The target is a CspA family cold shock protein from Actinomycetes.

Target sequence: MTQGTVKWFSGAKGFGFITPAGGGRDLFVHHSEVQDYDFTGLADNLAVEFEVSEGQKGPQAKSVRVL

Starting nanobody, numbered sequentially along the chain: QVQLQESGGGLVAAGGSLRLSCAASGNTSSIKVTGWYRQAPGKERELVASIRSSGTTFYADSVKGRFTISRDNAKNTVYLAMASLKPEDTAVYYCAAIIRRPPGYTYPDPSGGMYWGQGTQVTVSS

Predicted structure:
């Protein structure tokens, strides 16, 4: 499991980005990977944990939960 | 695929009540969350309320105690009961739904798995 903070997430668009702890590229996150997602989205700067996975369009966060 | 149709909007005096309906059709058993958004002129669309298939609900602070979201599974319909309406509740109200992602499927669009209705106007006169 990796940690990071939410850069931004749009509840209406259903996706956003996470800044991983320790640096590196921002990670795409789709609403289907957010545990208990209910349209409320994820607030900027929330601490999260996740798994990093390689997608067709680059690295992304999976199994995202708020700490 | 899911199709959503809103109804029940209209003109109402301040302090009045309305009930919006969001009728779902198509692959409705796959819906995991249904929500109501609203958009006032010149403003961004905002989440008002949501209900999970489990029955768990969320309400925006601006509507708590005045609005109630509910679901009728037999009719595949989600309702938004709005009471004590204020002029600031004036907006187009949109129904949205999120479906469960099929195993192994990758959406081609970043917003994939989300569906929207066409909207219904609510106007609250002072």
């Amino acid at each position: 499991m990796t940690q990071g903070t939410v850069k931004w997430f749009s509840g209406a668009k259903g996706f956003g980005f996470i800044t991983p702890a320790g640096g590196g590229r921002d990670l795409f996150v789709h609403h289907s990977e957010v545990q208990d997602y209910d349209f409320t989205g994820l607030a900027d700067n929330l601490a999260v944990e996740f798994e990093v996975s390689e997608g067709q369009k680059g690295p992304q966060a999976k199994s995202v939960r708020v700490l | 695929q899911v199709q959503l149709q809103e109804s029940g909007g209209g003109l109402v005096a301040a302090g009045g009540s309305l009930r919006l309906s969001c009728a779902a059709s198509g692959n409705t058993s796959s819906i995991k969350v249904t929500g109501w958004y609203r958009q006032a002129p010149g403003k961004e669309r905002e989440l008002v309320a949501s209900i999970r298939s489990s029955g768990t609900t969320f309400y925006a602070d601006s509507v708590k105690g005045r609005f109630t979201i509910s679901r009728d599974n037999a009719k595949n319909t989600v309702y938004l009961a709005m009471a004590s309406l204020k002029p600031e509740d004036t907006a187009v109200y949109y129904c949205a739904a999120i479906i469960r992602r099929p195993p192994g499927y990758t959406y081609p669009d970043p917003s994939g798995g989300m569906y929207w209705g066409q909207g219904t106007q609510v106007t609250v006169s002072s």

All structures and outcomes come from a model that predicts and rates the interface, and none has been confirmed by experiment.

## Mutant 1

The binder substitutions G35→R + Y107→W come out behind the starting design in the prediction. They put a long cation in CDR1 and enlarge an aromatic ring in CDR3. Neither design is placed reliably on the target, so contacts cannot explain the loss. The starting sequence remains the working design.

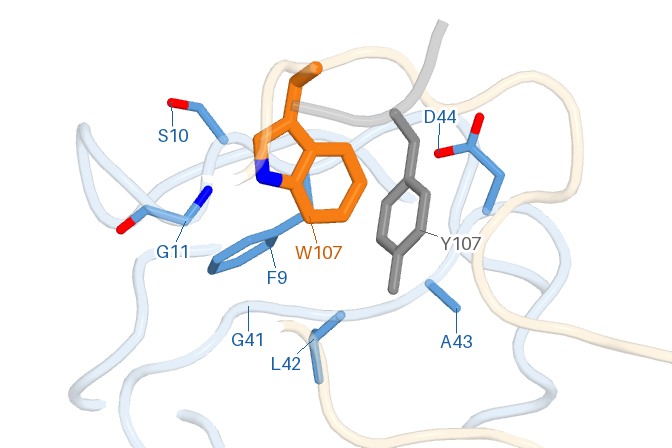
Binder Y107→W near target F9, S10 and L42, with the old binder overlaid on the new pose, the old side chain gray, the new one orange and target residues blue. Here and below, any dashes link polar atoms that lie close in one sampled model; some don't hold up in repeat predictions, and the text doesn't count them.

## Mutant 2

With A97→K + S111→P, both in CDR3, the modelled interaction gets weaker. Lysine adds bulk and charge, while proline removes a hydroxyl and restricts the backbone. Either might disturb the loop, but the binding geometry is uncertain, and the pair is dropped.

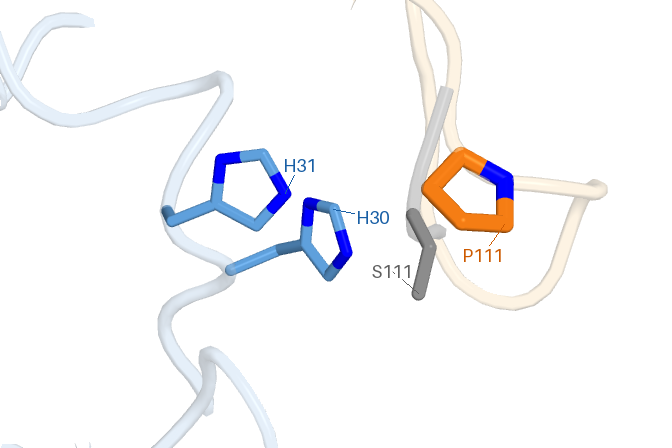
Binder S111→P beside target H30 and H31, with the earlier binder superimposed on the new pose.

## Mutant 3

G35→D + F58→Y scores below the working design and is discarded. There are no dependable contacts to compare. Both charges have now appeared at binder position 35 in losing mutants, which may indicate little room there, although the hydroxyl added in CDR2 could also contribute.

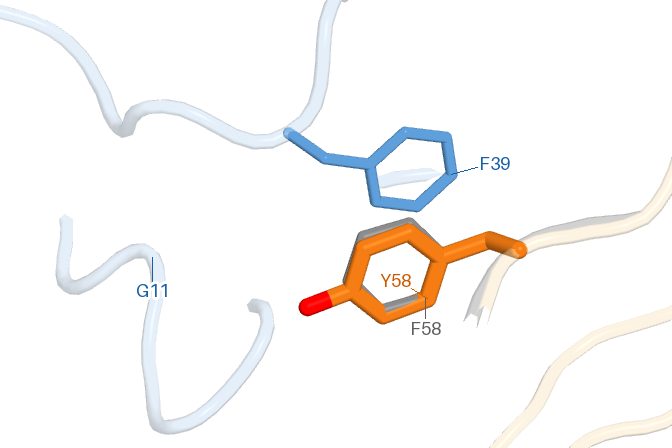
Binder F58→Y near target G11 and F39, with the old binder laid over the new pose.

## Mutant 4

A97→S + I98→M leaves predicted binding about the same. These CDR3 substitutions are mild, adding a hydroxyl and exchanging a branched hydrophobic chain for a flexible one. The binder's placement stays unresolved, and neither is kept.

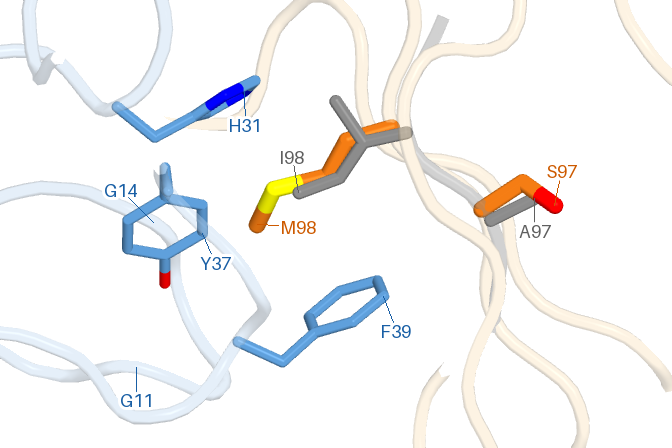
Binder A97→S + I98→M with target H31, Y37 and F39.

## Mutant 5

Y105→E + S111→D comes out roughly level in the prediction. CDR3 loses an aromatic ring and gains two negative charges, yet no credible binding mode emerges in which to look for their partners. The working design is unchanged.

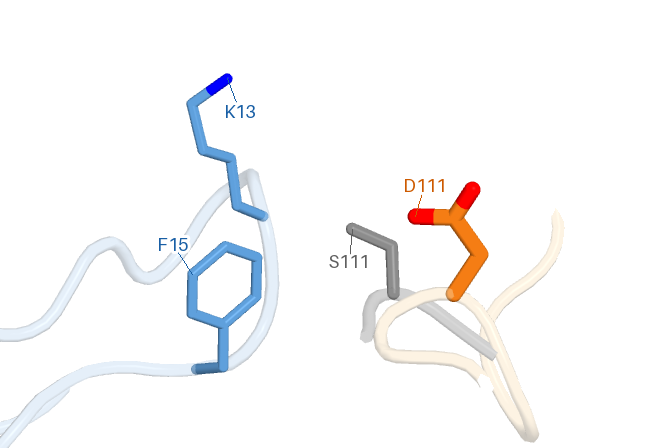
Binder S111→D beside target K13 and F15.

## Mutant 6

The pair S111→P + G113→E is computed to be unfavorable and is set aside. Introducing proline and removing glycine both narrow the shapes open to CDR3. This is the second loss involving binder P111, but the proline is not tested alone, and the complex is too uncertain to show a cause.

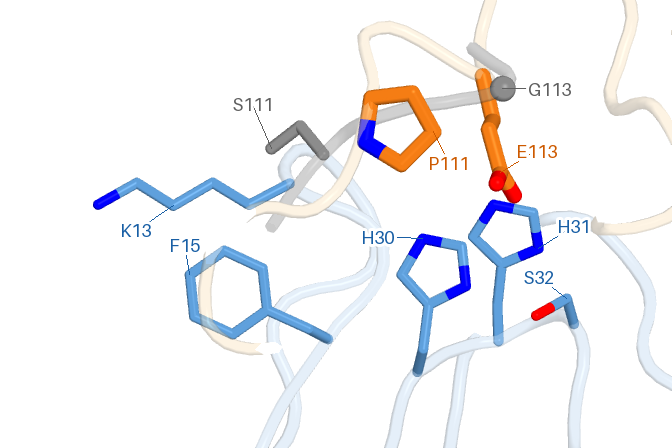
Binder S111→P + G113→E with target K13, F15, H30, H31 and S32.

## Mutant 7

S50→D + S111→N is predicted to diminish binding. Two small serines give way to a carboxylate in CDR2 and an amide in CDR3, both costly to bury without polar partners. No trustworthy structure shows whether that applies here, and both serines stay.

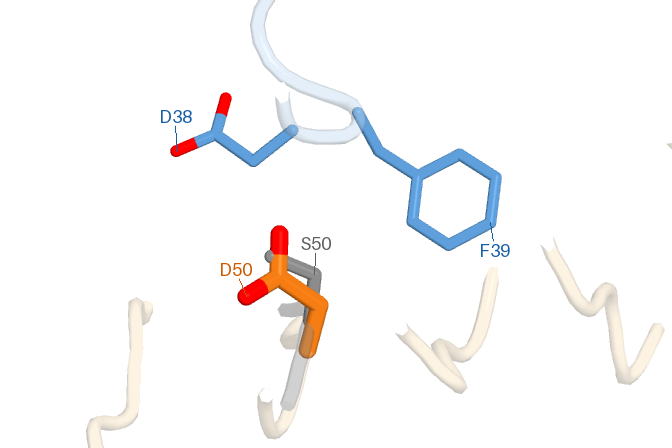
Binder S50→D next to target D38 and F39.

## Mutant 8

With I98→L + G112→T, the modelled interaction is essentially unchanged. Leucine preserves hydrophobic bulk in CDR3, whereas threonine adds a branched side chain at a flexible point. The binder still has no settled orientation, and the pair is not carried forward.

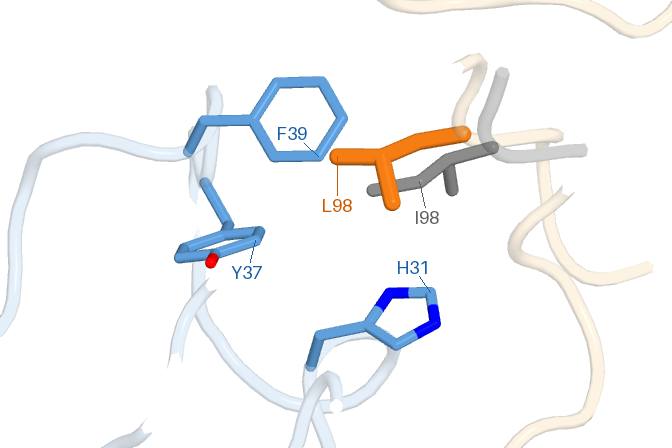
Binder I98→L among target H31, Y37 and F39.

## Mutant 9

R52→Y + S111→V comes out behind in the prediction. CDR2 trades a positive charge for an aromatic ring, and CDR3 trades a hydroxyl for a nonpolar branch. Lost polar interactions are a possible reason, but no reliable contacts support this. The working design stands.

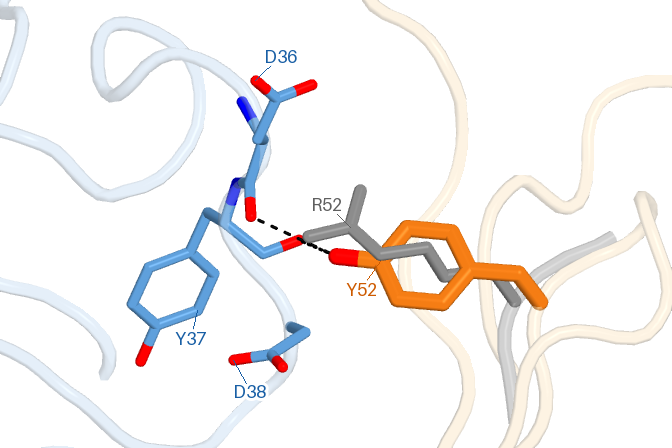
Binder R52→Y alongside target D36, Y37 and D38.

## Mutant 10

G35→R + S50→T scores below the working design and is dropped, with the placement again uncertain. Every mutant that gives binder position 35 a charged side chain has lost ground. This suggests a preference for a small or neutral residue, though a second substitution is always present.

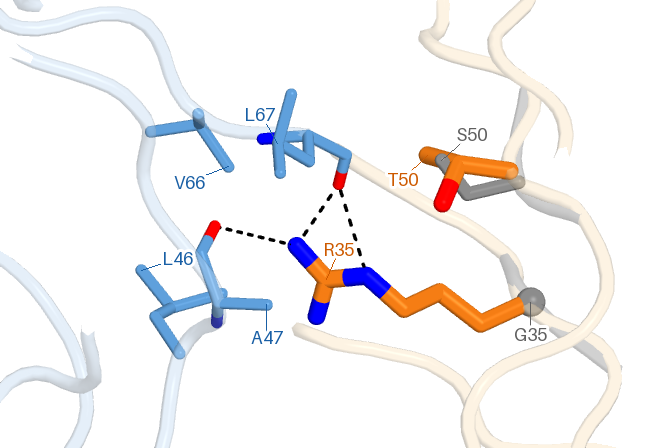
Binder G35→R + S50→T near target L46, A47, V66 and L67, with the old binder overlaid on the new pose.

## Mutant 11

F58→H + S111→D is computed to be about neutral. The CDR2 ring becomes smaller and more polar, and aspartate at binder position 111 again accompanies little net change. Contacts cannot be assigned with confidence, and the starting sequence is retained.

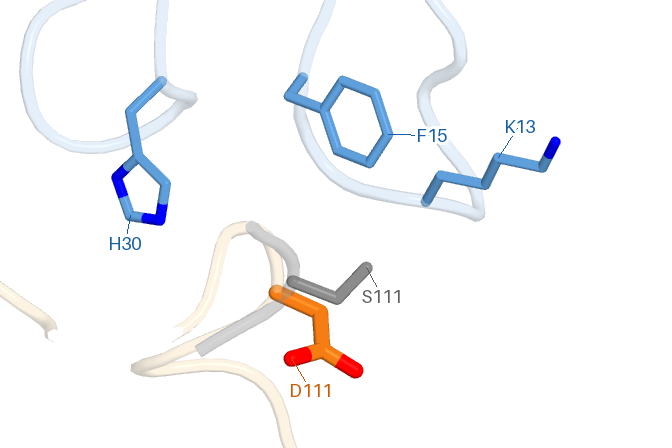
Binder S111→D with target K13, F15 and H30.

## Mutant 12

Under P110→F + M114→D, the modelled interaction gets weaker. CDR3 loses a backbone constraint, gains a bulky ring and exchanges a hydrophobic side chain for an acid. Without a well-defined complex these effects cannot be told apart, and neither substitution is adopted.

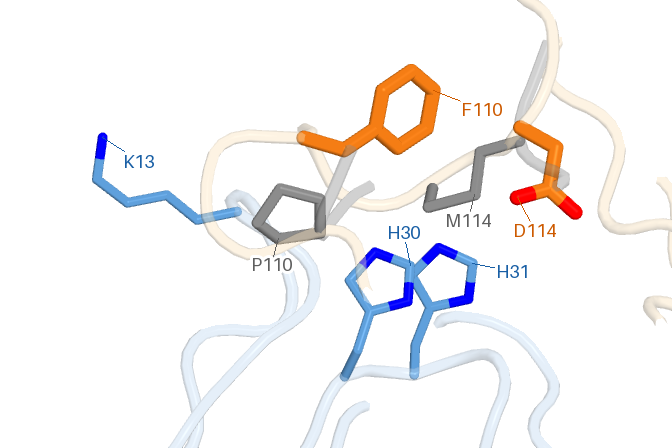
Binder P110→F + M114→D near target K13, H30 and H31, with the earlier binder superimposed on the new pose.

## Mutant 13

F58→Y + S111→T scores about level with the working design, which stays in place. Both changes are conservative, adding a hydroxyl to the CDR2 ring and a methyl group to the CDR3 serine. Together they leave the binding mode undetermined.

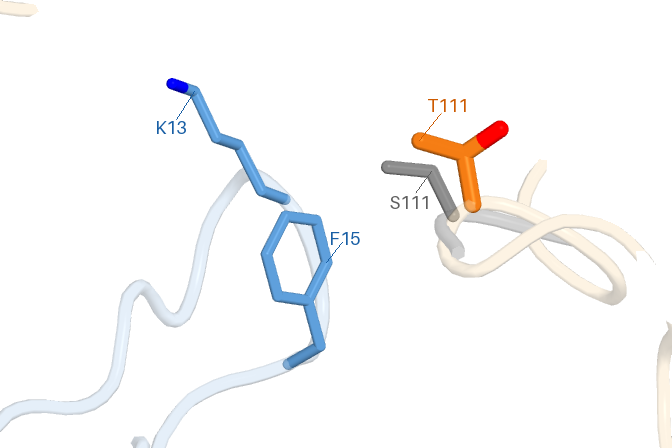
Binder S111→T beside target K13 and F15.

## Mutant 14

V33→L + D109→G is predicted to boost binding, and the binder now takes up an interpretable position. In CDR1, L33 lies against target D38 and F39, while G109 in CDR3 only grazes target H30. The longer reach of leucine may help it cover the target's phenylalanine. Glycine may instead help by removing a charge or freeing the loop, so neither can be credited alone. Both enter the working design.

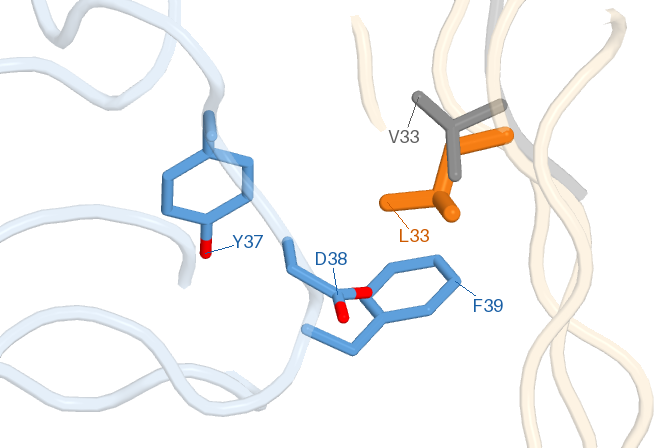
Binder V33→L with target Y37, D38 and F39.

## Mutant 15

R52→K + F58→Y, both in CDR2, comes out ahead in the prediction. Before the change, binder R52 hydrogen bonds to the backbone of target D36 and Y37. K52 forms a salt bridge with target D36 and rests against D38, so lysine appears to position its charge well for this acidic loop.

Binder residue 58 packs against target T40 as either phenylalanine or tyrosine. Earlier mutants containing Y58 bring no gain, which makes the salt bridge the likelier explanation, although lysine is not tested separately. Both substitutions are carried forward.

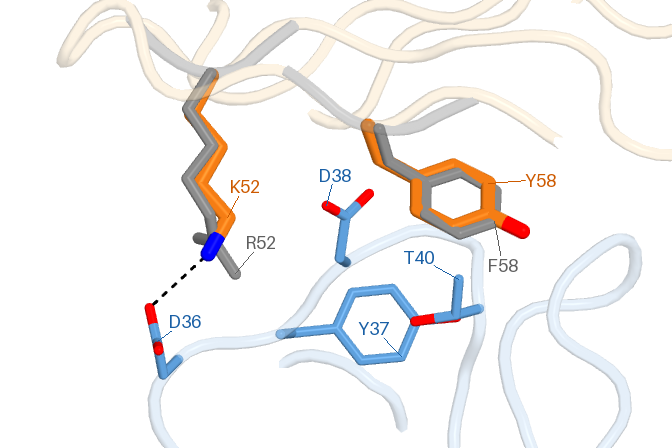
Binder R52→K + F58→Y with target D36, Y37, D38 and T40.

## Mutant 16

G109→M + G112→P scores far below the working design. Beforehand, binder G109 brushes target H30, and the G112 backbone hydrogen bonds to target H30 and H31. Afterward, the binder can no longer be placed reliably. Proline lacks an amide hydrogen and cannot adopt many glycine conformations, so it plausibly breaks this backbone pairing. Methionine may also crowd the loop near target H30. Both glycines are retained.

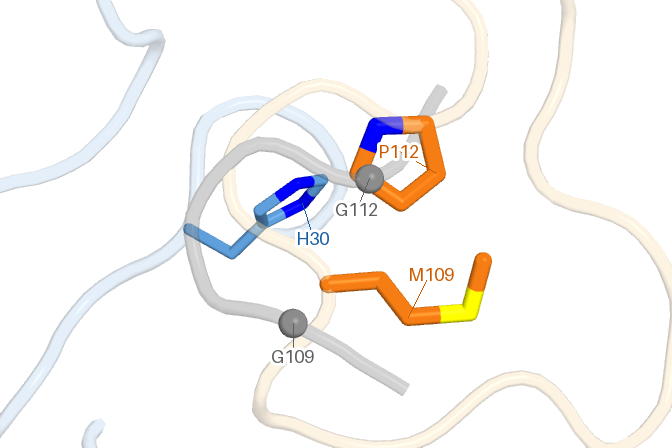
Binder G109→M + G112→P near target H30.

## Mutant 17

With T34→N + M114→L, the modelled interaction gets stronger. Binder residue 34 in CDR1 makes only glancing contact with target F39 in either form. In CDR3, M114 lies against target A12, K13, H31 and F39, whereas L114 keeps just K13 and F39. The contacts alone therefore do not explain the gain. The less flexible leucine may fit more snugly, or asparagine may influence the shape of CDR1. The pair joins the working design.

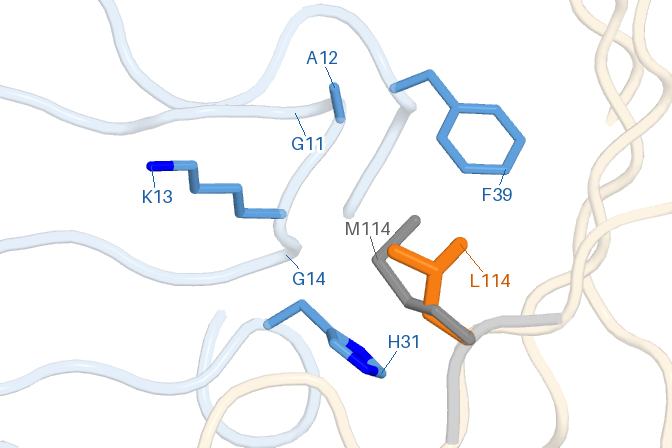
Binder M114→L among target A12, K13, H31 and F39.

## The resulting design

The best design carries V33→L + T34→N + R52→K + F58→Y + D109→G + M114→L. It scores far above the starting nanobody, and its interface is predicted with moderate confidence.

Final sequence: QVQLQESGGGLVAAGGSLRLSCAASGNTSSIKLNGWYRQAPGKERELVASIKSSGTTYYADSVKGRFTISRDNAKNTVYLAMASLKPEDTAVYYCAAIIRRPPGYTYPGPSGGLYWGQGTQVTVSS

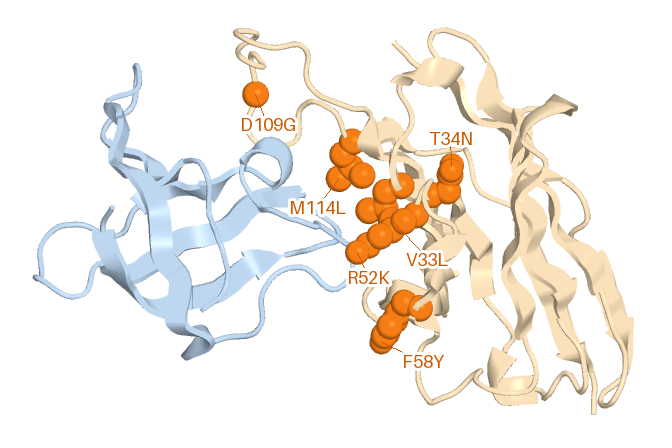
The whole final complex, with the target pale blue, the binder pale orange and side chains that differ from the start as orange spheres.

## What the predictions favor

The predictions favor a hydrophobic pocket around F39, a loop residue of the target. Binder L33, A96, I98 and L114 supply it together with framework Y37 and L47, with leucine the retained choice at positions 33 and 114. Aromatic side chains extend this surface. Binder Y37 and W116 rest on target A12, binder Y37 also hydrogen bonds to the target G11 backbone, and binder Y58 covers target T40.

The nearby acidic residues call for a cation and a small hydrogen bond donor. Binder K52 pairs with target D36, and binder S50 bonds to target D38. In hindsight, repulsion from D38 could explain the loss with aspartate at binder position 50. Binder R101 provides another cation, forming a salt bridge with E33 and a hydrogen bond with S32 in the target's helical segment.

CDR3 appears to need a close backbone approach. Binder G112 bonds to target H30 and H31, and binder S111 to the backbone of target K13. Alongside them, binder P110 lies on the target's strand residues F15 and F28, and binder Y107 meets target H30. Glycine at 109 and 112 suits this arrangement, while methionine and proline there together produce the largest predicted loss.

The predictions also argue against charge at binder position 35, acids at 50 or 114, tyrosine at 52 and proline at 111. Because every mutant changes two residues, each of these single-position preferences remains an inference.